Designing an Antibody Against a Sphingomonadaceae Transmembrane Anchor Protein

The target is a transmembrane anchor protein from Sphingomonadaceae, or possibly one domain of it: MQPVAAPPKVPLASEADGRTDTTRLTLAPGEGAEVKFKASKGARVVFKWSVEGGHVNYDTHADAPGISYHGYGKGQASTGEQGDLVAAFDGSHGWFWRNRSGAPVTIMLRTEGAYSEIKRVV

The starting binder is an antibody Fv: VH: EVQLVESGGGLVQPGGSLRLSCAASGFTISSYIIHWVRQAPGKGLEWVASIDHIINGKSYADSVKGRFTISADTSKNTAYLQMNSLRAEDTAVYYCARGDDLNSDDWLAEYTLEYWGQGTLVTVSS VL: DIQMTQSPSSLSASVGDRVTITCRASQSIVIFLAWYQQKPGKAPKLLIYSASTLESGVPSRFSGSRSGTDFTLTISSLQPEDFATYYCQQVFNPPYTFGQGTKVEIK

Backbone model:
């Protein structure tokens, strides 16, 4: 009997990890919060977040041991943003939002990519 | 020139009331977060209250909630701290302070206390 | 409430020494930490905001850093005019709490 055909291509762990998450949070007027995920350098995370009930100021950033702050971008009075976050280093990457409306807002964040441990940081 | 001038401090008995004023010049108070910070003699700084005109929000330290009220009169460009049911522990120099411009591109700094007044002394003594 | 634990409470150092003061936040405050200097009889002066950004006019010997919830103010070469008390403050969410202060004495 002939040998079995070559095994199917096994995707690399970083390419196969393609998880998708939705993270929801509510911010009182003036309240700030952070959501972060862990990813290796070069990991691409596609994201979209939107705001119901008002607008936010935001800072997309990261940190790691030995790196106190790395900025990917920031903005004011936004109701939503989308794009690709490419991790600049192994570490924690994510978003800070502050509700600058006079009423509560709800943020819905959708992420897809090779990351772990997405959560609201406390 | 940005200036903050506190007034209205003095000697008051426990249970009494006092209203502090923070007269601002060189800027419009409604464009900034205004804070009250106090310092008891020989002690550290304690944040007391803030007023944020953009969100129509006021916040207070737990030690003063229900007794102190922050307010502002934009026509007089003046912030106030109404202090009721005063206690000996409220004895301090009271500073008012201003954050950065709420419309600035550097919004990450807007809550820091960039400008401070000279302070006004409140003594609560029986 | 977010507690700010500042250390040491006091220190003595010589002109030219490297001085390090730390604050630890009881929860994440991101980079929303300010450092202030206060000299006797005077109001506090802002030194550093956003954990590591130097306020305009502040000498470059002052620097700030962050690792997680641990924050550090460093004076790289202490000068006689740096005799003062230093405070950290979190400005992430109210109540906007201060650390207890660090008195720096120059010998």
């Amino acid at each position: 009997m002939q040998p079995v055909a070559a095994p199917p291509k096994v995707p690399l762990a970083s390419e196969a990890d393609g998880r998708t998450d939705t993270t929801r949070l509510t911010l009182a007027p003036g309240e700030g919060a952070e959501v972060k995920f862990k990813a290796s350098k070069g990991a691409r995370v596609v994201f979209k977040w939107s705001v119901e009930g008002g607008h936010v100021n935001y800072d997309t950033h990261a940190d790691a041991p030995g790196i106190s702050y790395h900025g990917y971008g920031k903005g004011q009075a936004s109701t939503g943003e989308q794009g690709d976050l490419v991790a600049a280093f192994d570490g924690s990457h994510g978003w800070f939002w502050r509700n600058r409306s006079g009423a509560p807002v709800t943020i819905m964040l959708r992420t897809e990519g090779a990351y772990s441990e997405i959560k609201r940081v406390v | 020139e940005v200036q903050l001038v506190e007034s209205g401090g003095g000697l008051v008995q426990p249970g009494g009331s006092l209203r502090l004023s923070c007269a601002a010049s060189g800027f419009t108070i409604s464009s900034y977060i205004i804070h009250w910070v106090r310092q008891a003699p020989g002690k550290g700084l304690e944040w007391v209250a803030s007023i944020d005109h953009i969100i129509n929000g006021k916040s207070y330290a737990d030690s003063v909630k229900g007794r102190f009220t922050i307010s502002a009169d934009t026509s007089k460009n003046t912030a106030y701290l109404q202090m009721n049911s005063l206690r000996a522990e409220d004895t301090a120099v009271y500073y008012c302070a201003r954050g950065d411009d709420l419309n600035s591109d550097d919004w990450l700094a807007e809550y820091t206390l960039e400008y401070w007044g000279q302070g006004t002394l409140v003594t609560v003594s029986s | 409430d977010i507690q700010m634990t500042q250390s040491p409470s006091s220190l003595s150092a010589s002109v030219g020494d490297r001085v390090t003061i730390t604050c630890r936040a009881s929860q994440s405050i991101v980079i929303f930490l300010a450092w202030y200097q206060q000299k006797p009889g005077k109001a506090p002066k802002l030194l550093i905001y956003s954990a590591s950004t130097l306020e305009s006019g502040v000498p470059s010997r002052f620097s700030g850093s962050r690792s997680g919830t641990d924050f550090t103010l460093t004076i790289s070469s202490l000068q006689p005019e740096d005799f003062a008390t230093y405070y950290c403050q979190q400005v992430f969410n109210p109540p906007y709490t201060f650390g207890q202060g660090t008195k720096v004495e120059i010998k």

The site spans several target strands and their neighboring loops. It presents the aromatic Tyr58 and Phe96, the polar Asn57 and Gln76, the basic Arg98 and Arg100, and the acidic Glu34 and Asp63. Numbering runs sequentially along each chain rather than following an antibody scheme. Every structure and binding outcome here is a prediction from modeled complexes, not a measurement. Each variant is made from and compared with the template, the best design so far.

Problem: What follows from changing heavy-chain tryptophan 107 to aspartate and light-chain glutamate 55 to glutamine? Trp107, in CDR-H3, lies against target Asn57, Tyr58, Gln76 and Phe96, while Glu55 has no lasting contact.

Solution: The pair is predicted to destabilize the complex severely. Asp107 keeps Asn57 and forms a salt bridge with target Arg98, but loses the ring's other partners. Gln55 stays out of contact. Lost packing is a plausible cause, though this variant cannot separate the replacements.

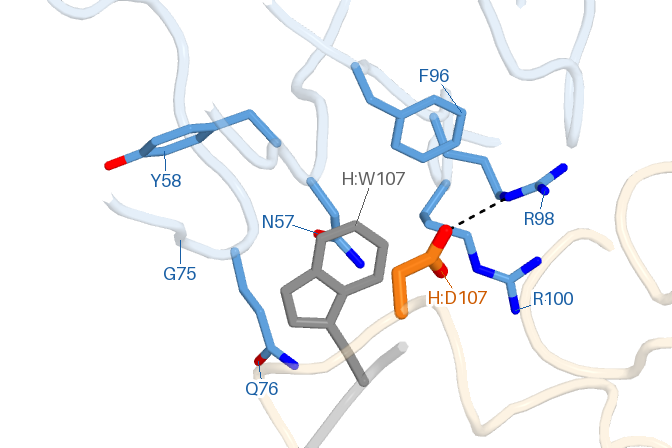
Heavy-chain tryptophan 107 to aspartate near target Asn57, Tyr58, Phe96 and Arg98, with the old side chain gray, the new one orange and target residues blue. Here and below, any dashes link polar atoms that lie close in one sampled model; some don't hold up in repeat predictions, and the text doesn't count them.

Problem: What if heavy-chain tryptophan 107 to aspartate is made alone, at that same patch?

Solution: The predicted effect is strongly negative. Asp107 hydrogen bonds to target Asn57, and heavy-chain Leu108 now meets Phe96. This replacement alone suffices for the loss, probably because a small carboxylate cannot cover the surface that an indole does.

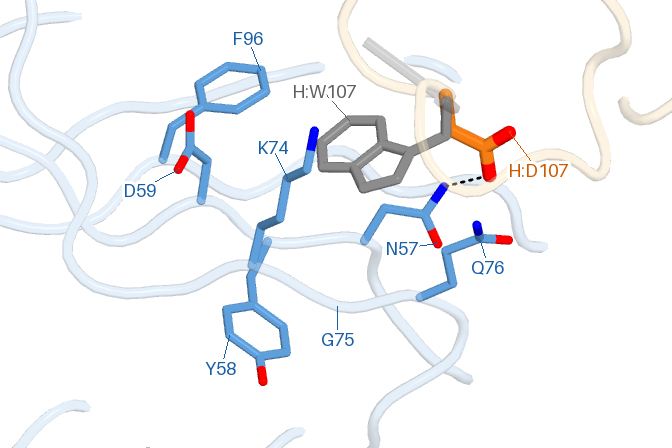
Heavy-chain tryptophan 107 to aspartate beside target Asn57, Tyr58, Gln76 and Phe96.

Problem: How does the design fare with heavy-chain serine 104 to aspartate and glutamate 110 to phenylalanine? Ser104 hydrogen bonds through its backbone to target Gln76, and Glu110 forms a salt bridge with Arg100.

Solution: The variant ranks higher and becomes the template. Asp104 keeps the backbone bond, while Phe110 gives up the bridge and only grazes target Asn57 and Gln76. That bridge appears dispensable, but the contacts do not explain the gain, and neither replacement can take sole credit.

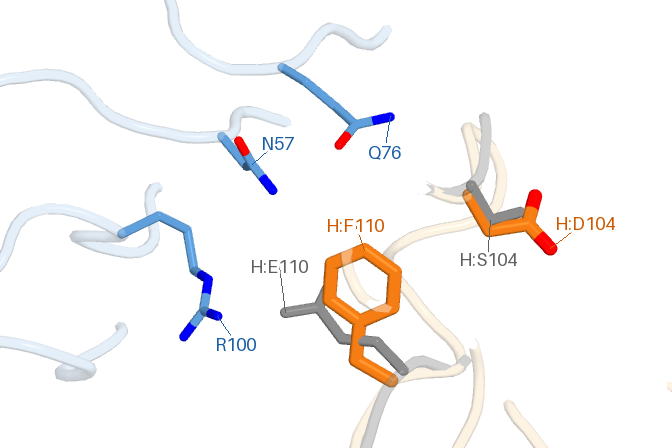
Heavy-chain serine 104 to aspartate and glutamate 110 to phenylalanine, with target Asn57, Gln76 and Arg100.

Problem: In this new template, heavy-chain Trp107 also reaches target Asp59. What does tryptophan 107 to aspartate do here?

Solution: It is predicted to diminish binding. Asp107 touches target Asn57 and pairs with Arg98, but complementary charge seems a poor substitute for broad packing. Tryptophan stays.

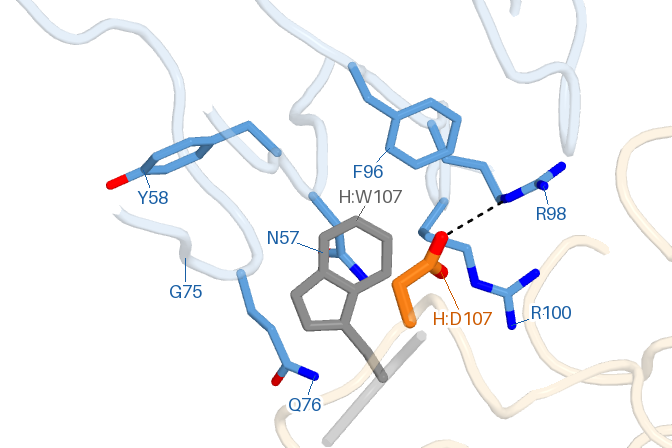
Heavy-chain tryptophan 107 to aspartate among target Asn57, Tyr58, Phe96 and Arg98.

Problem: Heavy-chain Glu114, in CDR-H3, has no persistent contact with the target. What comes of glutamate 114 to phenylalanine?

Solution: It is predicted to boost binding and joins the template. Phe114 makes no lasting contact either, although light-chain Ser28 gains a hydrogen bond to target Glu34. The effect may be indirect, perhaps through the shape of the loop or its fit against the light chain.

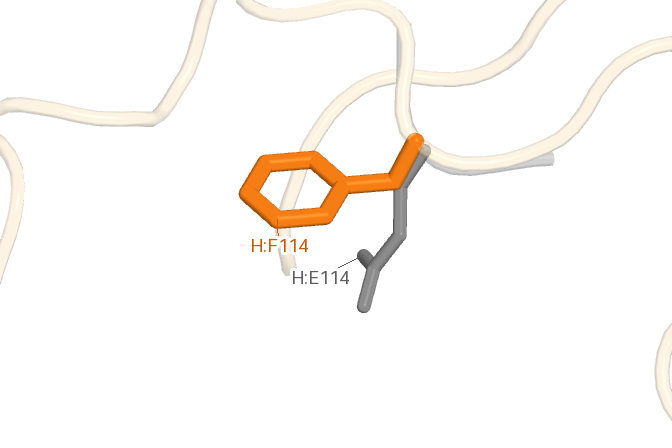
Heavy-chain glutamate 114 to phenylalanine, with no target residue close enough to draw.

Problem: Heavy-chain Gly57, in CDR-H2, also lacks a regular target partner. What about glycine 57 to asparagine?

Solution: The replacement is predicted to be harmless but no help, so it is not kept. The new asparagine just brushes target Pro29, probably too lightly to matter.

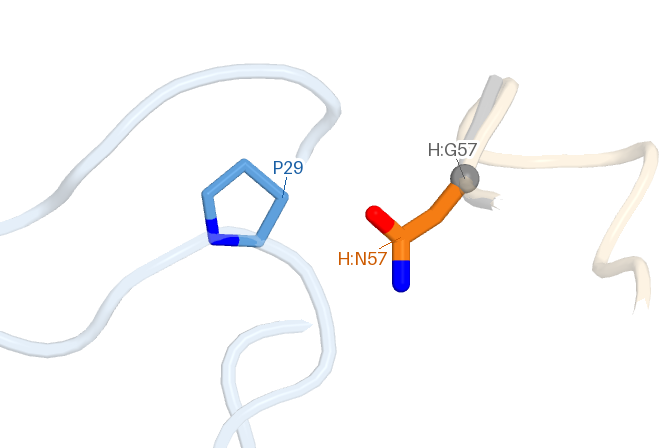
Heavy-chain glycine 57 to asparagine near target Pro29.

Problem: Light-chain Val30, in CDR-L1, rests on target Glu34 and His61. How does valine 30 to alanine compare?

Solution: It ranks about level, and the template stands. Ala30 scarcely reaches those residues, while light-chain Ser28 meets target Val121 and light-chain Arg66 packs against Asp63. Either valine contributes little or its neighbors compensate.

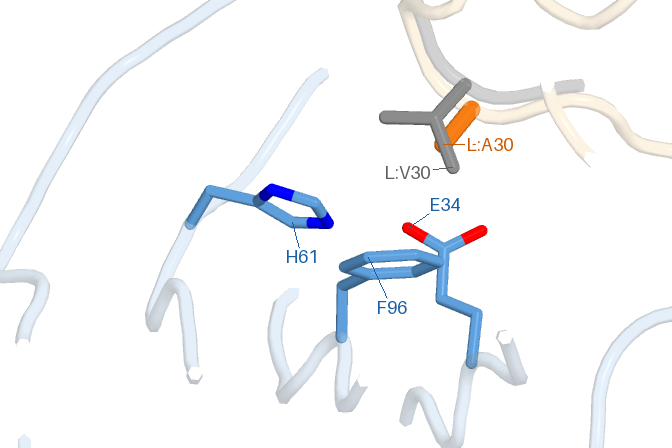
Light-chain valine 30 to alanine beside target Glu34, His61 and Phe96.

Problem: Heavy-chain Asp52, in CDR-H2, forms a salt bridge with target Arg100. What happens with aspartate 52 to valine?

Solution: The variant ranks far lower, and the model finds no reliable binding arrangement. Valine offers arginine neither an opposite charge nor a hydrogen bond, which suggests that this bridge matters much more than the one heavy-chain Glu110 made.

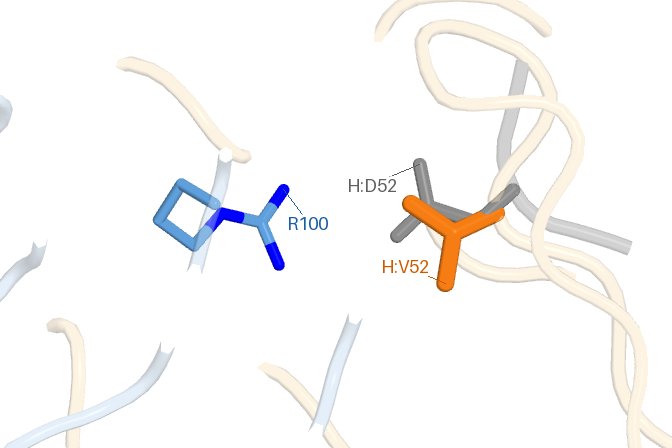
Heavy-chain aspartate 52 to valine next to target Arg100.

Problem: Nearby, heavy-chain Ile55 nestles against target Pro29, Arg100 and Ser101. What is the effect of isoleucine 55 to arginine?

Solution: It is predicted to be very harmful. The placement of the antibody becomes uncertain, so new contacts cannot be trusted. A long cation beside target Arg100 could bring both repulsion and crowding to a spot that suits a compact, nonpolar group.

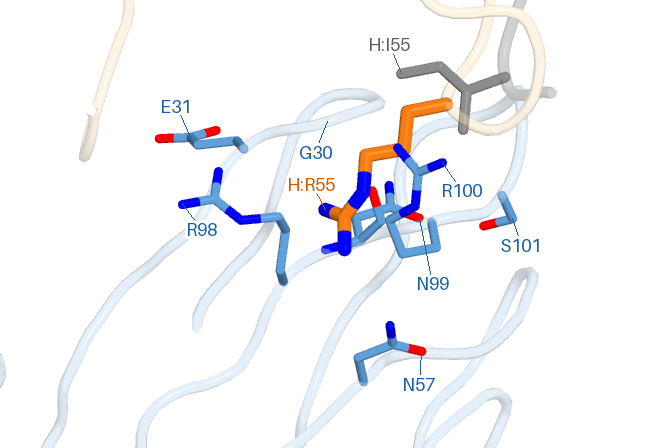
Heavy-chain isoleucine 55 to arginine, overlaid on the template's pose, near target Gly30, Arg100 and Ser101.

Problem: Suppose the changes are heavy-chain aspartate 52 to leucine and isoleucine 55 to leucine, at the same pair of positions flanking target Arg100. What then?

Solution: The predicted effect is sharply negative, again without a dependable pose. Losing the charge of Asp52 could account for it, as with valine, so whether position 55 tolerates leucine remains open.

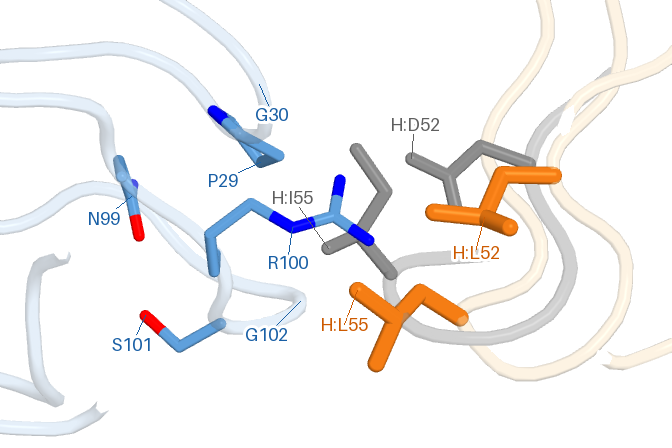
Heavy-chain aspartate 52 to leucine and isoleucine 55 to leucine, overlaid on the template's pose, near target Pro29, Arg100 and Ser101.

Problem: Light-chain Ser28 hydrogen bonds to target Glu34 and, backbone to backbone, to Val122. How does serine 28 to phenylalanine fare?

Solution: It is predicted to destabilize the complex greatly. Phe28 leans on Val122, but both bonds disappear. Elsewhere, heavy-chain Ile55 leaves target Pro29, light-chain Asn93 loses its bond to Gly32, and heavy-chain Trp107 picks up Arg98. The bulky ring seems to shift the whole antibody.

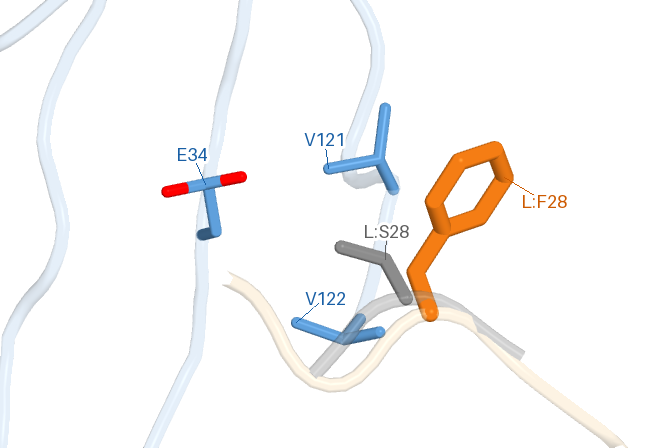
Light-chain serine 28 to phenylalanine with target Glu34, Val121 and Val122.

Problem: What results from heavy-chain aspartate 104 to serine with light-chain valine 30 to isoleucine? The backbone of Asp104 bonds to target Gln76, and Val30 touches Glu34 and His61.

Solution: This variant ranks lower. Ser104 retains the backbone bond, and Ile30 keeps valine's partners while adding target Phe96. An added contact is thus no guarantee of a gain, and the contacts leave this decline unexplained.

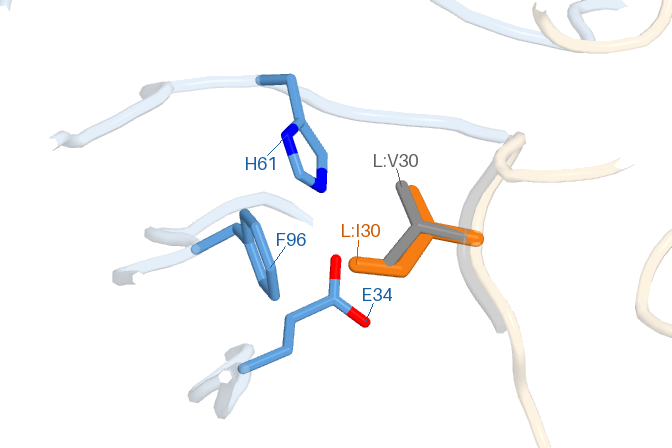
Light-chain valine 30 to isoleucine beside target Glu34, His61 and Phe96.

Problem: And if heavy-chain aspartate 104 to serine comes instead with light-chain valine 91 to threonine? Val91, in CDR-L3, only skims target Arg98.

Solution: The predicted effect is neutral, and neither replacement is kept. Thr91 skims Arg98 likewise, and Ser104 still bonds to Gln76, though heavy-chain Asp106 and Trp107 lose their polar links to target Lys74 and Gly75. Since serine is tolerated here, Ile30 is the likelier cause of the previous decline, although it is not tested alone.

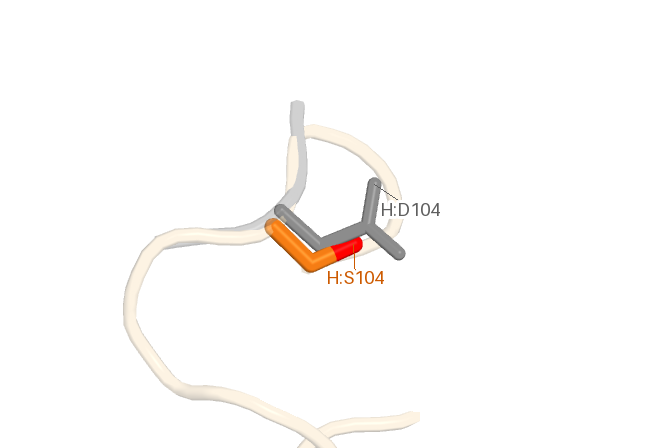
Heavy-chain aspartate 104 to serine, with no target residue near enough to show.

Problem: What do heavy-chain isoleucine 54 to lysine and tryptophan 107 to aspartate do together? Ile54 lightly touches target Arg100, and Trp107 now supplements its packing with a hydrogen bond to the Gly75 backbone.

Solution: They are predicted to diminish binding greatly. Lys54 remains at the fringe of Arg100, Asp107 engages Asn57 and Arg98, and light-chain Ser28 loses its bond to target Val122. Removing tryptophan is already costly in the models, so lysine's share is unknown.

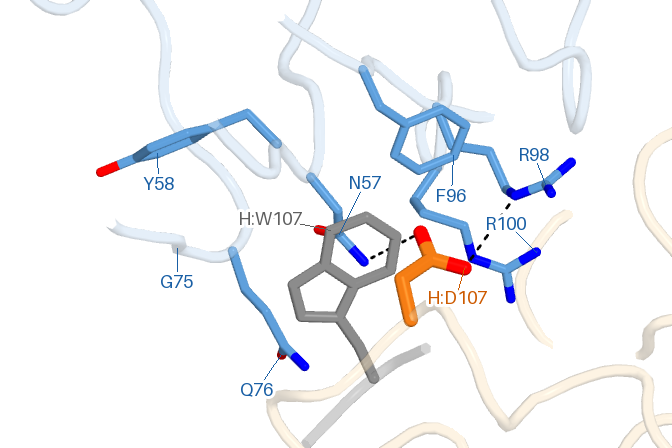
Heavy-chain tryptophan 107 to aspartate near target Asn57, Gly75, Phe96 and Arg98.

Problem: Heavy-chain Asp106 forms a salt bridge with target Lys74. What follows from aspartate 106 to tryptophan?

Solution: The replacement is predicted to be harmful. Trp106 lies against target Tyr69 and Lys74, but the bridge is gone, as are the bonds from light-chain Ser28 to Glu34 and Val122 and from light-chain Asn93 to Gly32. Because the bridge also vanishes in the neutral Ser104 and Thr91 variant, displacement by the large ring may matter more than lost charge.

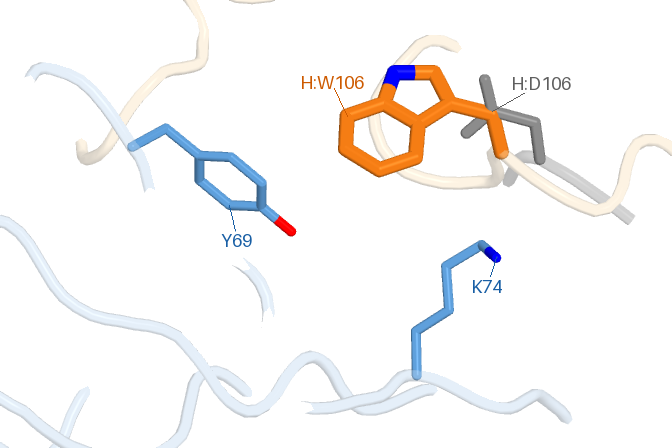
Heavy-chain aspartate 106 to tryptophan against target Tyr69 and Lys74.

Problem: Light-chain Phe32 sits against target Phe96. How does phenylalanine 32 to leucine compare?

Solution: The ranking is essentially unchanged, so phenylalanine stays. Leu32 still meets Phe96, now joined by heavy-chain Leu108 and light-chain Val30. Nonpolar cover appears sufficient here, with or without a ring.

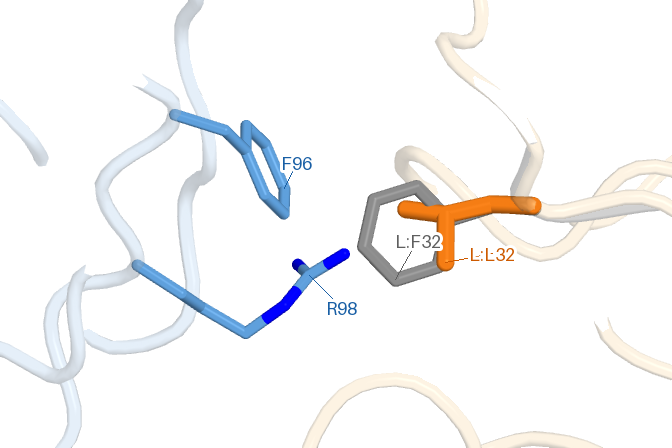
Light-chain phenylalanine 32 to leucine near target Phe96 and Arg98.

The best design overall carries heavy-chain serine 104 to aspartate, glutamate 110 to phenylalanine and glutamate 114 to phenylalanine. It ranks higher than the start and has a confidently modeled interface: VH: EVQLVESGGGLVQPGGSLRLSCAASGFTISSYIIHWVRQAPGKGLEWVASIDHIINGKSYADSVKGRFTISADTSKNTAYLQMNSLRAEDTAVYYCARGDDLNDDDWLAFYTLFYWGQGTLVTVSS VL: DIQMTQSPSSLSASVGDRVTITCRASQSIVIFLAWYQQKPGKAPKLLIYSASTLESGVPSRFSGSRSGTDFTLTISSLQPEDFATYYCQQVFNPPYTFGQGTKVEIK

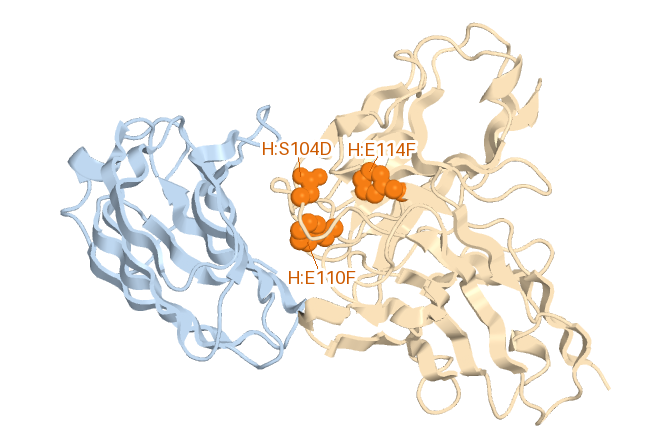
The whole final complex, with the target pale blue, the binder pale orange and side chains that differ from the start as orange spheres.

What, then, does this target want? The predictions favor a broad aromatic at heavy-chain 107 over target Asn57, Tyr58 and Phe96, and an acid at heavy-chain 52 facing Arg100, with nonpolar isoleucine at 55 alongside. They favor small, polar serine at light-chain 28 for Glu34 and Val122, and aspartate over tryptophan at heavy-chain 106, opposite Lys74. Light-chain 30 accepts alanine or valine, and light-chain 32 leucine or phenylalanine. Heavy-chain Tyr111 and light-chain Arg66, Phe92 and Asn93 also carry modeled contacts, but their alternatives are untested.

Away from the close contacts, the predictions favor phenylalanine at heavy-chain 114, and Phe110 together with Asp104. They argue against trading the tryptophan's packing for a salt bridge, removing the charge at heavy-chain 52, placing arginine at heavy-chain 55, or putting bulky rings at light-chain 28 and heavy-chain 106.